Changing a minibinder against a Bacillaceae sigma subunit

Our target was the DNA-directed RNA polymerase specialized sigma subunit from Bacillaceae.

Its sequence was: MVNITKMNEKEIYEYFFEKVYKATFYILKNEELAKDATHDTFIKVFKNLGKINDHSKLSAWITTIATRTAIDIYNKNNRQSTRMFEEENYISTTNEFNDERDEIEYYLADLRPKYKQILILKYLDGLSEKEIANLLSLKLGTVKSRIYRAKQKIYRQYHSGGESKLEE

The starting minibinder, 81 residues long, was: SLEMFEKFIALIVDVGLHEYAVAYVLRLIKKGKLNVDAAVRFVRIIRDAYREQGEPELFEKHKKILVKHASEELKEPIENV

In silico complex, binder last:
Amino acid sequence: MVNITKMNEKEIYEYFFEKVYKATFYILKNEELAKDATHDTFIKVFKNLGKINDHSKLSAWITTIATRTAIDIYNKNNRQSTRMFEEENYISTTNEFNDERDEIEYYLADLRPKYKQILILKYLDGLSEKEIANLLSLKLGTVKSRIYRAKQKIYRQYHSGGESKLEE
Amino acid sequence: SLEMFEKFIALIVDVGLHEYAVAYVLRLIKKGKLNVDAAVRFVRIIRDAYREQGEPELFEKHKKILVKHASEELKEPIENV
Repeated sequence: MVNITKMNEKEIYEYFFEKVYKATFYILKNEELAKDATHDTFIKVFKNLGKINDHSKLSAWITTIATRTAIDIYNKNNRQSTRMFEEENYISTTNEFNDERDEIEYYLADLRPKYKQILILKYLDGLSEKEIANLLSLKLGTVKSRIYRAKQKIYRQYHSGGESKLEE
Repeated sequence: SLEMFEKFIALIVDVGLHEYAVAYVLRLIKKGKLNVDAAVRFVRIIRDAYREQGEPELFEKHKKILVKHASEELKEPIENV
């Protein structure tokens, strides 16, 4: 019989690195900032690992820290970098996508970080609405409302700016 | 990665953009980005979405388009979804 033991820090880092990086990148859309957020996430994880007795919930807990860390960096960076976006007005690309990954990023780009967080937890991490509500300390109705609004924003963006007709 | 494409397809069908999901998978097929297992999983997501919507016949129509453009190794697996 194999005894269940807590994962050590190296095991946690190696196992969760890719998941954390993806979660932070979906919010930040910047490789350098996502790397910073990933690093900060693991610092916070290791500071608080002793507070987690049930490692079966470790994945959801780490994803919550990752998305909160990325949101904090996003908010800090936007308040400081308003002028940095002026030059990008000349470089904006068309809505045609060279890469299917760019298309994913396009539909997530206009979502507020709190909506991105909800979608990451629901679709990337596979959490139920009740689990999300518990992890974020939100009412279930708030979680349902955020999911609905996030989906509505994606729906409207598809129909208003970048419509692609399938009809052949 | 294929996991990212799969999660996006699940999201856009949940949004109600089923035809967009079909178009997205078709582009992945045309660019040769799917192995057999991924193609089957992605088409199943679309199938289940159309069934939940009460439109299984519309799914069958779209499946024929996907099969038509699929590489030979993908045709039968997709057809059998």

Every structure and binding outcome here was a prediction from a modelled interface, not a measurement.

In round one the binder change was L17F, and its predicted effect on binding was strongly unfavorable. From the loop after helix 1, leucine had rested against the target's Y155 and Y158. With phenylalanine, the binder could not be placed reliably, perhaps because a rigid ring did not fit there. The starting design remained the incumbent, our best so far.

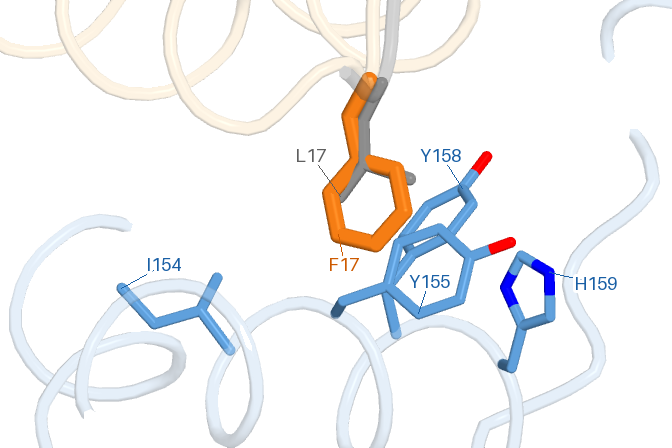
Binder change L17F is shown near target Y155 and Y158, with the old side chain gray, the new one orange and target residues blue. In every panel, a dashed line is a polar contact in that particular model; the description keeps to bonds found in a majority of the models.

For round two, A23E, the model predicted greatly improved binding. This helix 2 alanine had simply touched the target's L166. Glutamate kept that contact and added hydrogen bonds to the target's S164 and the backbone of K165 and L166. A carboxylate is a good acceptor for hydroxyl and backbone amide groups, so it plausibly helped hold this target loop. A23E was carried forward.

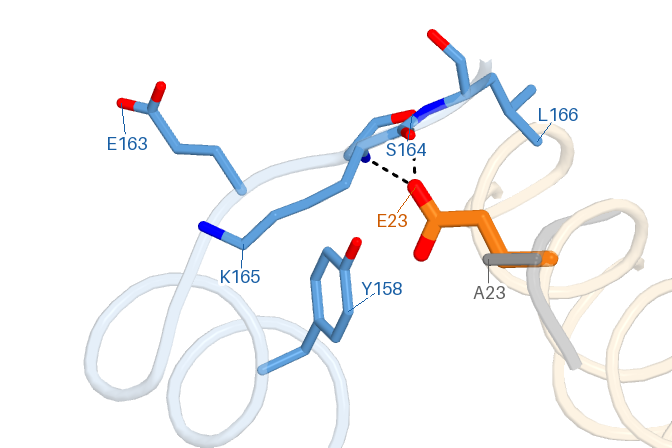
Binder change A23E is shown with target S164, K165 and L166.

Relative to the new incumbent, Y24F in round three made the predicted interaction neither stronger nor weaker. Removing the hydroxyl from this helix 2 residue cost a hydrogen bond to the backbone of the target's E100. The ring still lay against target E100 and E103, and both it and the binder's M4 now reached target I104. The bond seemed dispensable, or offset by the packing, and tyrosine stayed.

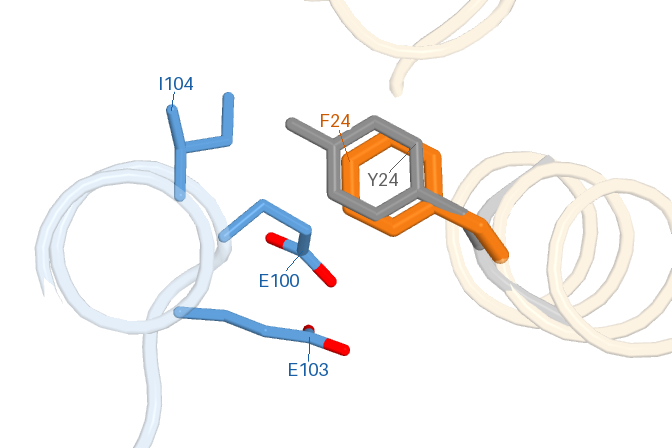
Binder change Y24F appears beside target E100, E103 and I104.

Round four brought R27H, with a predicted effect that was unfavorable for binding. The helix 2 arginine had formed a salt bridge with the target's E103, whereas histidine met target F97 and hydrogen-bonded to D99. Among other shifts, the binder's Y20 also lost its hold on E103. Shorter and mostly uncharged, histidine was probably a poorer partner for this acidic stretch, and it was dropped.

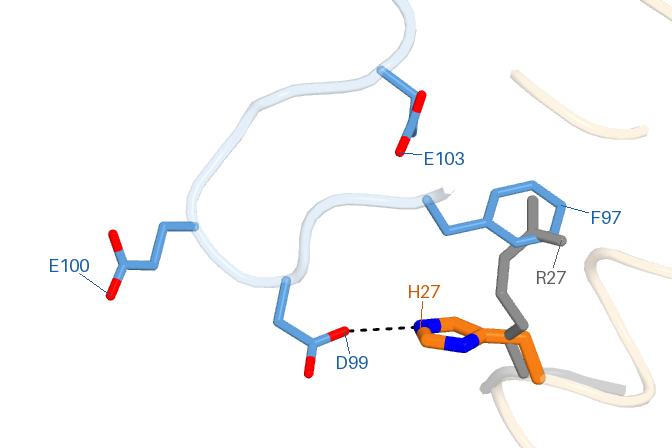
Binder change R27H is drawn with target F97, D99, E100 and E103.

For Y20W, in round five, the model predicted essentially unaltered binding. Like tyrosine at this helix 2 position, tryptophan hydrogen-bonded to the target's E103 and lay against Y107 and Y158. It also reached target I154, while the binder's V15 lost touch with that residue. The larger ring appeared merely to redistribute contacts, and the incumbent stood.

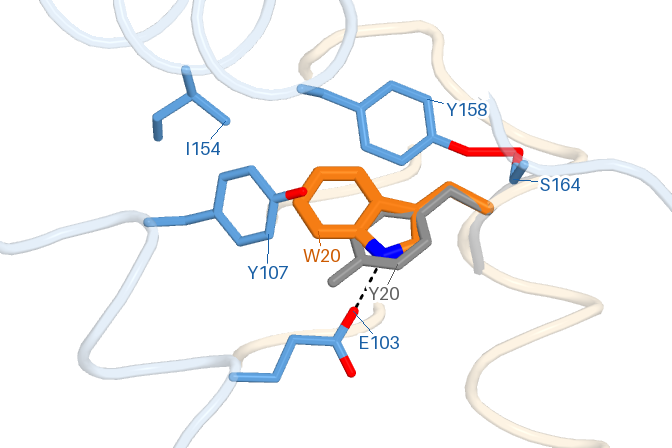
Binder change Y20W is shown among target E103, Y107, I154 and Y158.

Compared with the incumbent, K61E in round six left the computed interaction about as strong as before. The lysine, on helix 4, had only grazed the target's E168, and glutamate found no lasting partner. Reversing a charge apparently mattered little so far out on the rim, and the change was not kept.

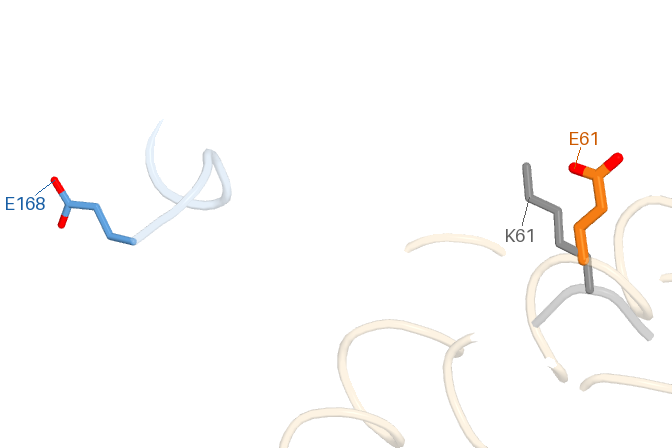
Binder change K61E appears with target E168.

Round seven tried L17Y, and the predicted effect was highly unfavorable for binding. Where the loop leucine had nestled against the target's Y155 and Y158, tyrosine left no trustworthy bound arrangement to inspect. Rings with and without a hydroxyl had now fared alike, which suggested that their size or flat shape was the difficulty. Leucine stayed.

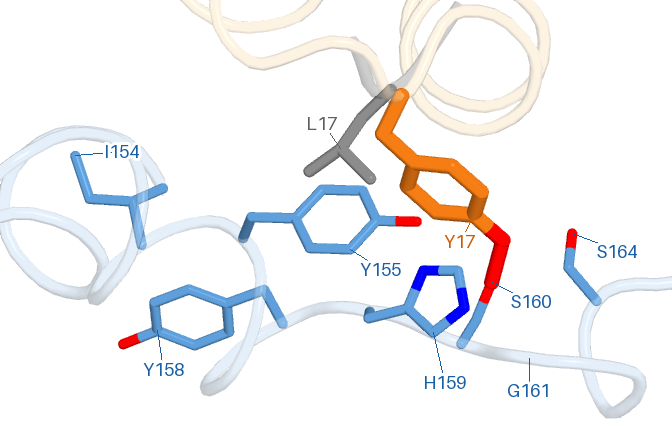
Binder change L17Y is drawn near target I154, Y155, Y158 and H159.

In round eight, the prediction for Y20N was improved binding. Asparagine gave up the helix 2 tyrosine's ring packing and its bond to target E103, and hydrogen-bonded instead to the target's Y107 and the backbone of Y158. Elsewhere some contacts lapsed, but binder K7 bonded to the backbone of target L124, and binder I12 reached target Y107. A compact polar residue may have let the binder settle in a way that neither tyrosine nor tryptophan allowed. Y20N joined A23E in the incumbent.

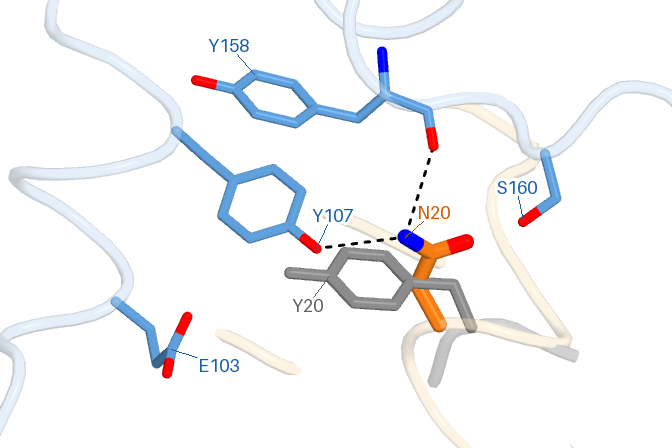
Binder change Y20N is shown with target E103, Y107 and Y158.

Against that incumbent, E19K in round nine neither strengthened nor weakened the modelled interaction. Early in helix 2, lysine still leaned on the target's S164 and L166 but lacked glutamate's hydrogen bond to S164. The binder's helix 4 also let go of target E168. Neither the bond nor the negative charge seemed essential, and the incumbent was unchanged.

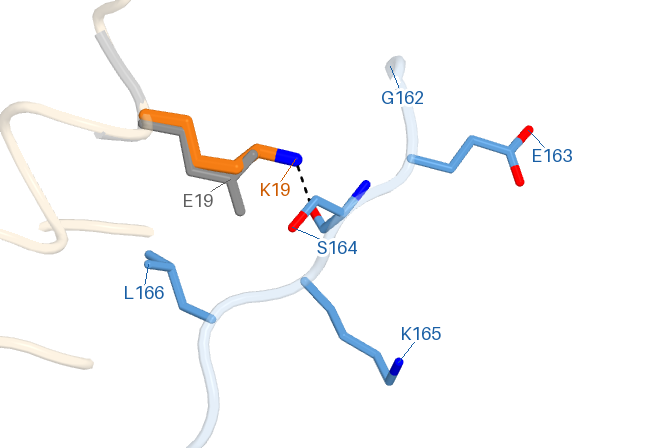
Binder change E19K appears alongside target E163, S164 and L166.

In round ten, D14M had a sharply unfavorable effect on predicted binding. The helix 1 aspartate had hydrogen-bonded to the target's Y123 and formed a salt bridge with K151. Methionine, uncharged and a poor hydrogen-bond partner, gave no dependable model of the complex. Losing those polar interactions was a likely cause, and aspartate was retained.

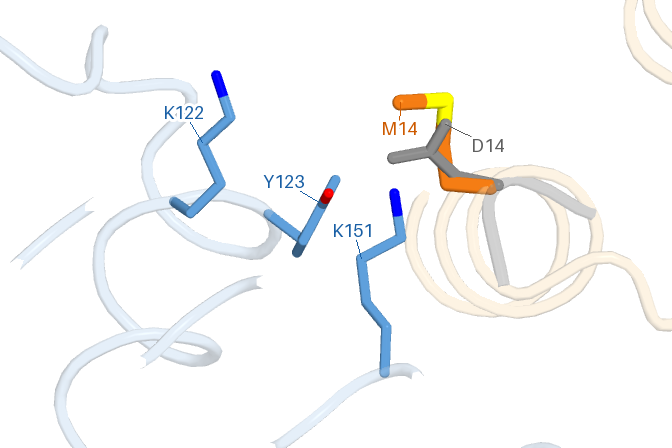
Binder change D14M is shown with target K122, Y123 and K151.

For F8K, in round eleven, the model predicted much the same binding. Phenylalanine on helix 1 had touched the target's E103, I104 and Y107. Lysine stayed against E103 and I104, lost Y107 and formed a salt bridge with target D102, while binder N20 lost its bond to the backbone of target Y158. Gains and losses may have cancelled, and the change was not adopted.

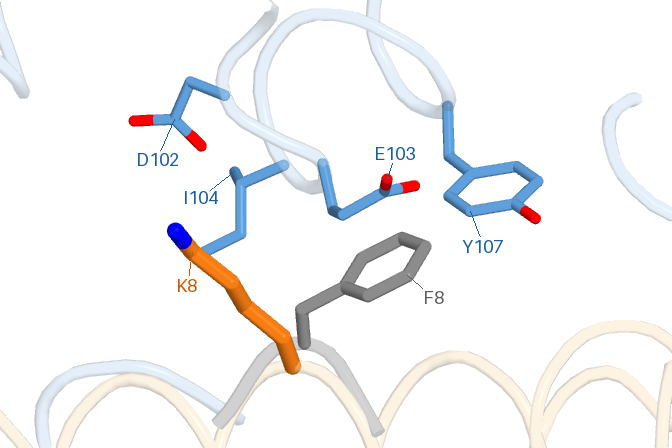
Binder change F8K is drawn among target D102, E103, I104 and Y107.

Relative to the incumbent, D14I in round twelve made the predicted interaction far weaker. Isoleucine could offer neither the hydrogen bond to the target's Y123 nor a charge to pair with K151, and the binder's placement became uncertain. Flexible and branched hydrophobic residues had now both done poorly here, pointing to a need for aspartate's polar chemistry on this part of helix 1. D14 stayed.

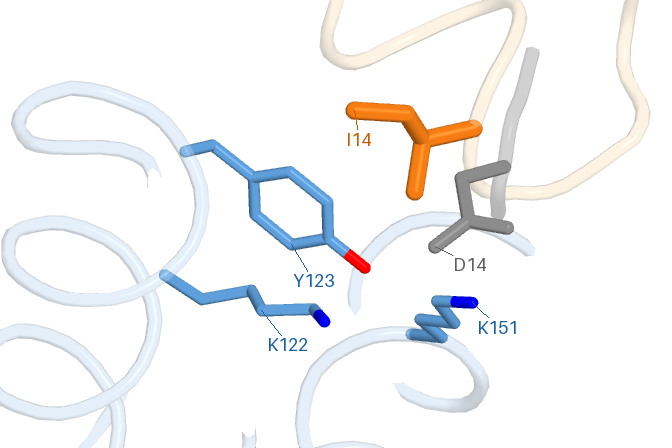
Binder change D14I appears beside target K122, Y123 and K151.

Round thirteen introduced F8Y, whose computed effect was neutral for binding. The added hydroxyl reached from helix 1 to hydrogen-bond with the target's D102, and the ring remained against E103 and I104 but left Y107. As with lysine, binder N20 lost its backbone bond to target Y158. Reaching D102 again brought no net benefit, and the incumbent held.

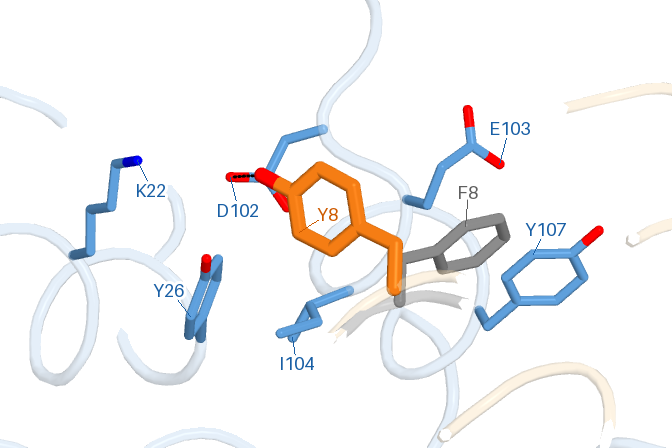
Binder change F8Y is shown near target D102, E103, I104 and Y107.

For round fourteen, F8A, the model predicted improved binding. Alanine still touched the target's E103 and I104 but no longer Y107, and the binder's K61 and I65 parted from target E168. Those losses did not explain the gain. One possibility was that a small, helix-favoring residue seated helix 1 more comfortably than phenylalanine, lysine or tyrosine did. F8A was carried forward.

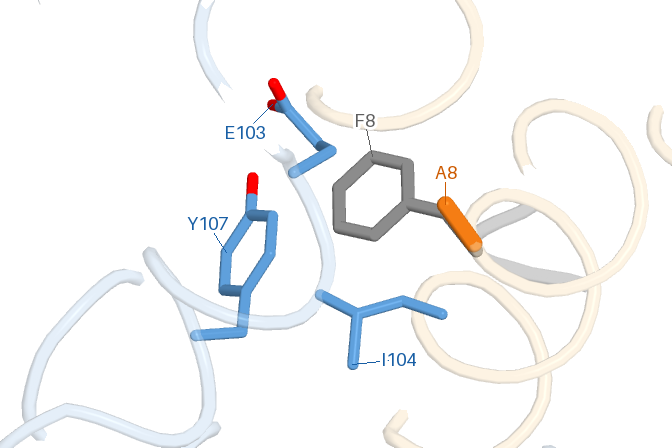
Binder change F8A is drawn with target E103, I104 and Y107.

Set against this incumbent, K33S in round fifteen made the expected interaction no stronger and no weaker. In the loop after helix 2, lysine's salt bridge with the target's E100 became a hydrogen bond from serine, and binder K31 came into contact with E100 too. One polar contact seemingly stood in for the other, and K33 remained.

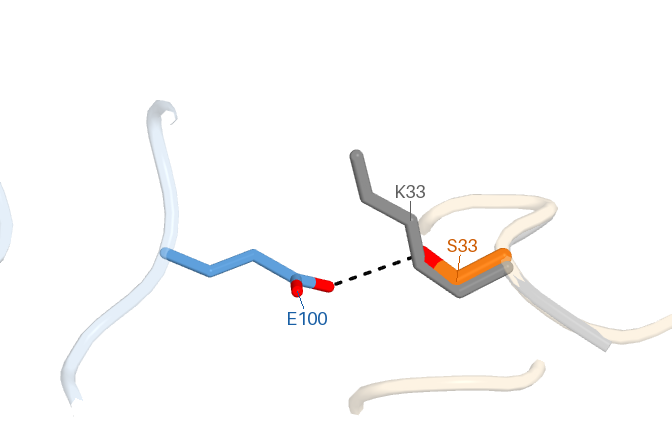
Binder change K33S appears with target E100.

In round sixteen the change was E19P, and its predicted effect on binding was neutral. Proline exchanged glutamate's contacts with the target's S164 and L166 for contacts with G162 and E163, while binder E23 came to rest on target K165. Proline often disrupts helices, but was probably tolerated because it sat near the start of helix 2. It was not kept.

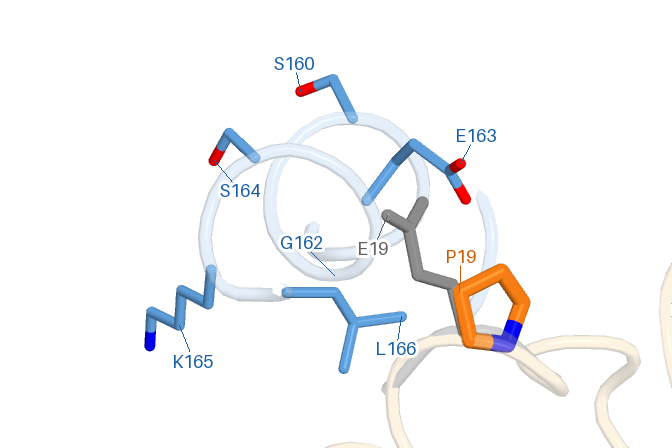
Binder change E19P is shown alongside target G162, E163, S164 and L166.

For L11Q, in round seventeen, the model predicted severely impaired binding. This helix 1 leucine had lain against the target's Y123, and with glutamine no convincing complex emerged. A polar amide was presumably costly to bury against that aromatic surface, and leucine stayed.

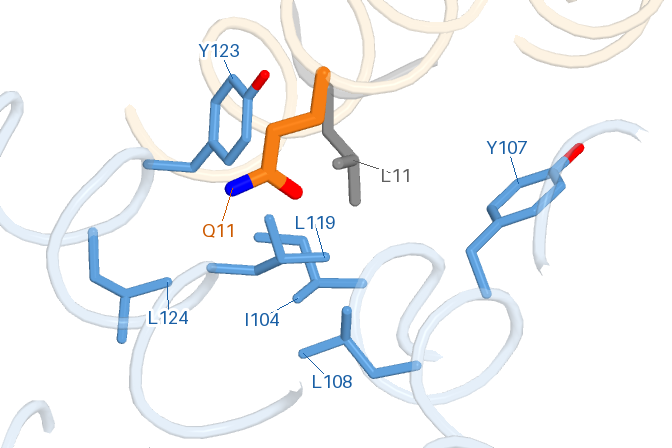
Binder change L11Q is laid onto the earlier design's pose, near target I104, Y107, L108, L119, Y123 and L124.

The best design overall was the one from round fourteen, carrying A23E, Y20N and F8A. It was predicted to bind far better than the start, and its interface was modelled with confidence.

Its sequence was: SLEMFEKAIALIVDVGLHENAVEYVLRLIKKGKLNVDAAVRFVRIIRDAYREQGEPELFEKHKKILVKHASEELKEPIENV

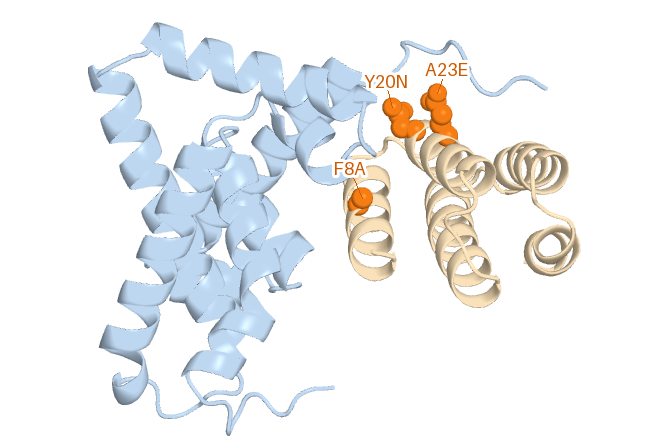
The whole final complex is shown with the target pale blue, the binder pale orange and the side chains that differ from the start as orange spheres.

So what did this target want from a binder? Along helix 1 and the following loop, the predictions favored leucine at 11 against target Y123, aspartate at 14 near target Y123 and K151, and leucine at 17 against target Y155 and Y158. They also preferred a small alanine at 8. On helix 2, they favored a compact asparagine at 20 bonding to target Y107, arginine at 27 pairing with target E103, and glutamate at 23 beside target L166, although that glutamate's hydrogen bonds did not persist in the final model.

Binder positions 19, 24, 33 and 61 tolerated the replacements tried, without predicted gain. What the predictions argued against was histidine at 27 and, much more strongly, an aromatic ring at 17, a hydrophobic residue at 14 or a polar glutamine at 11.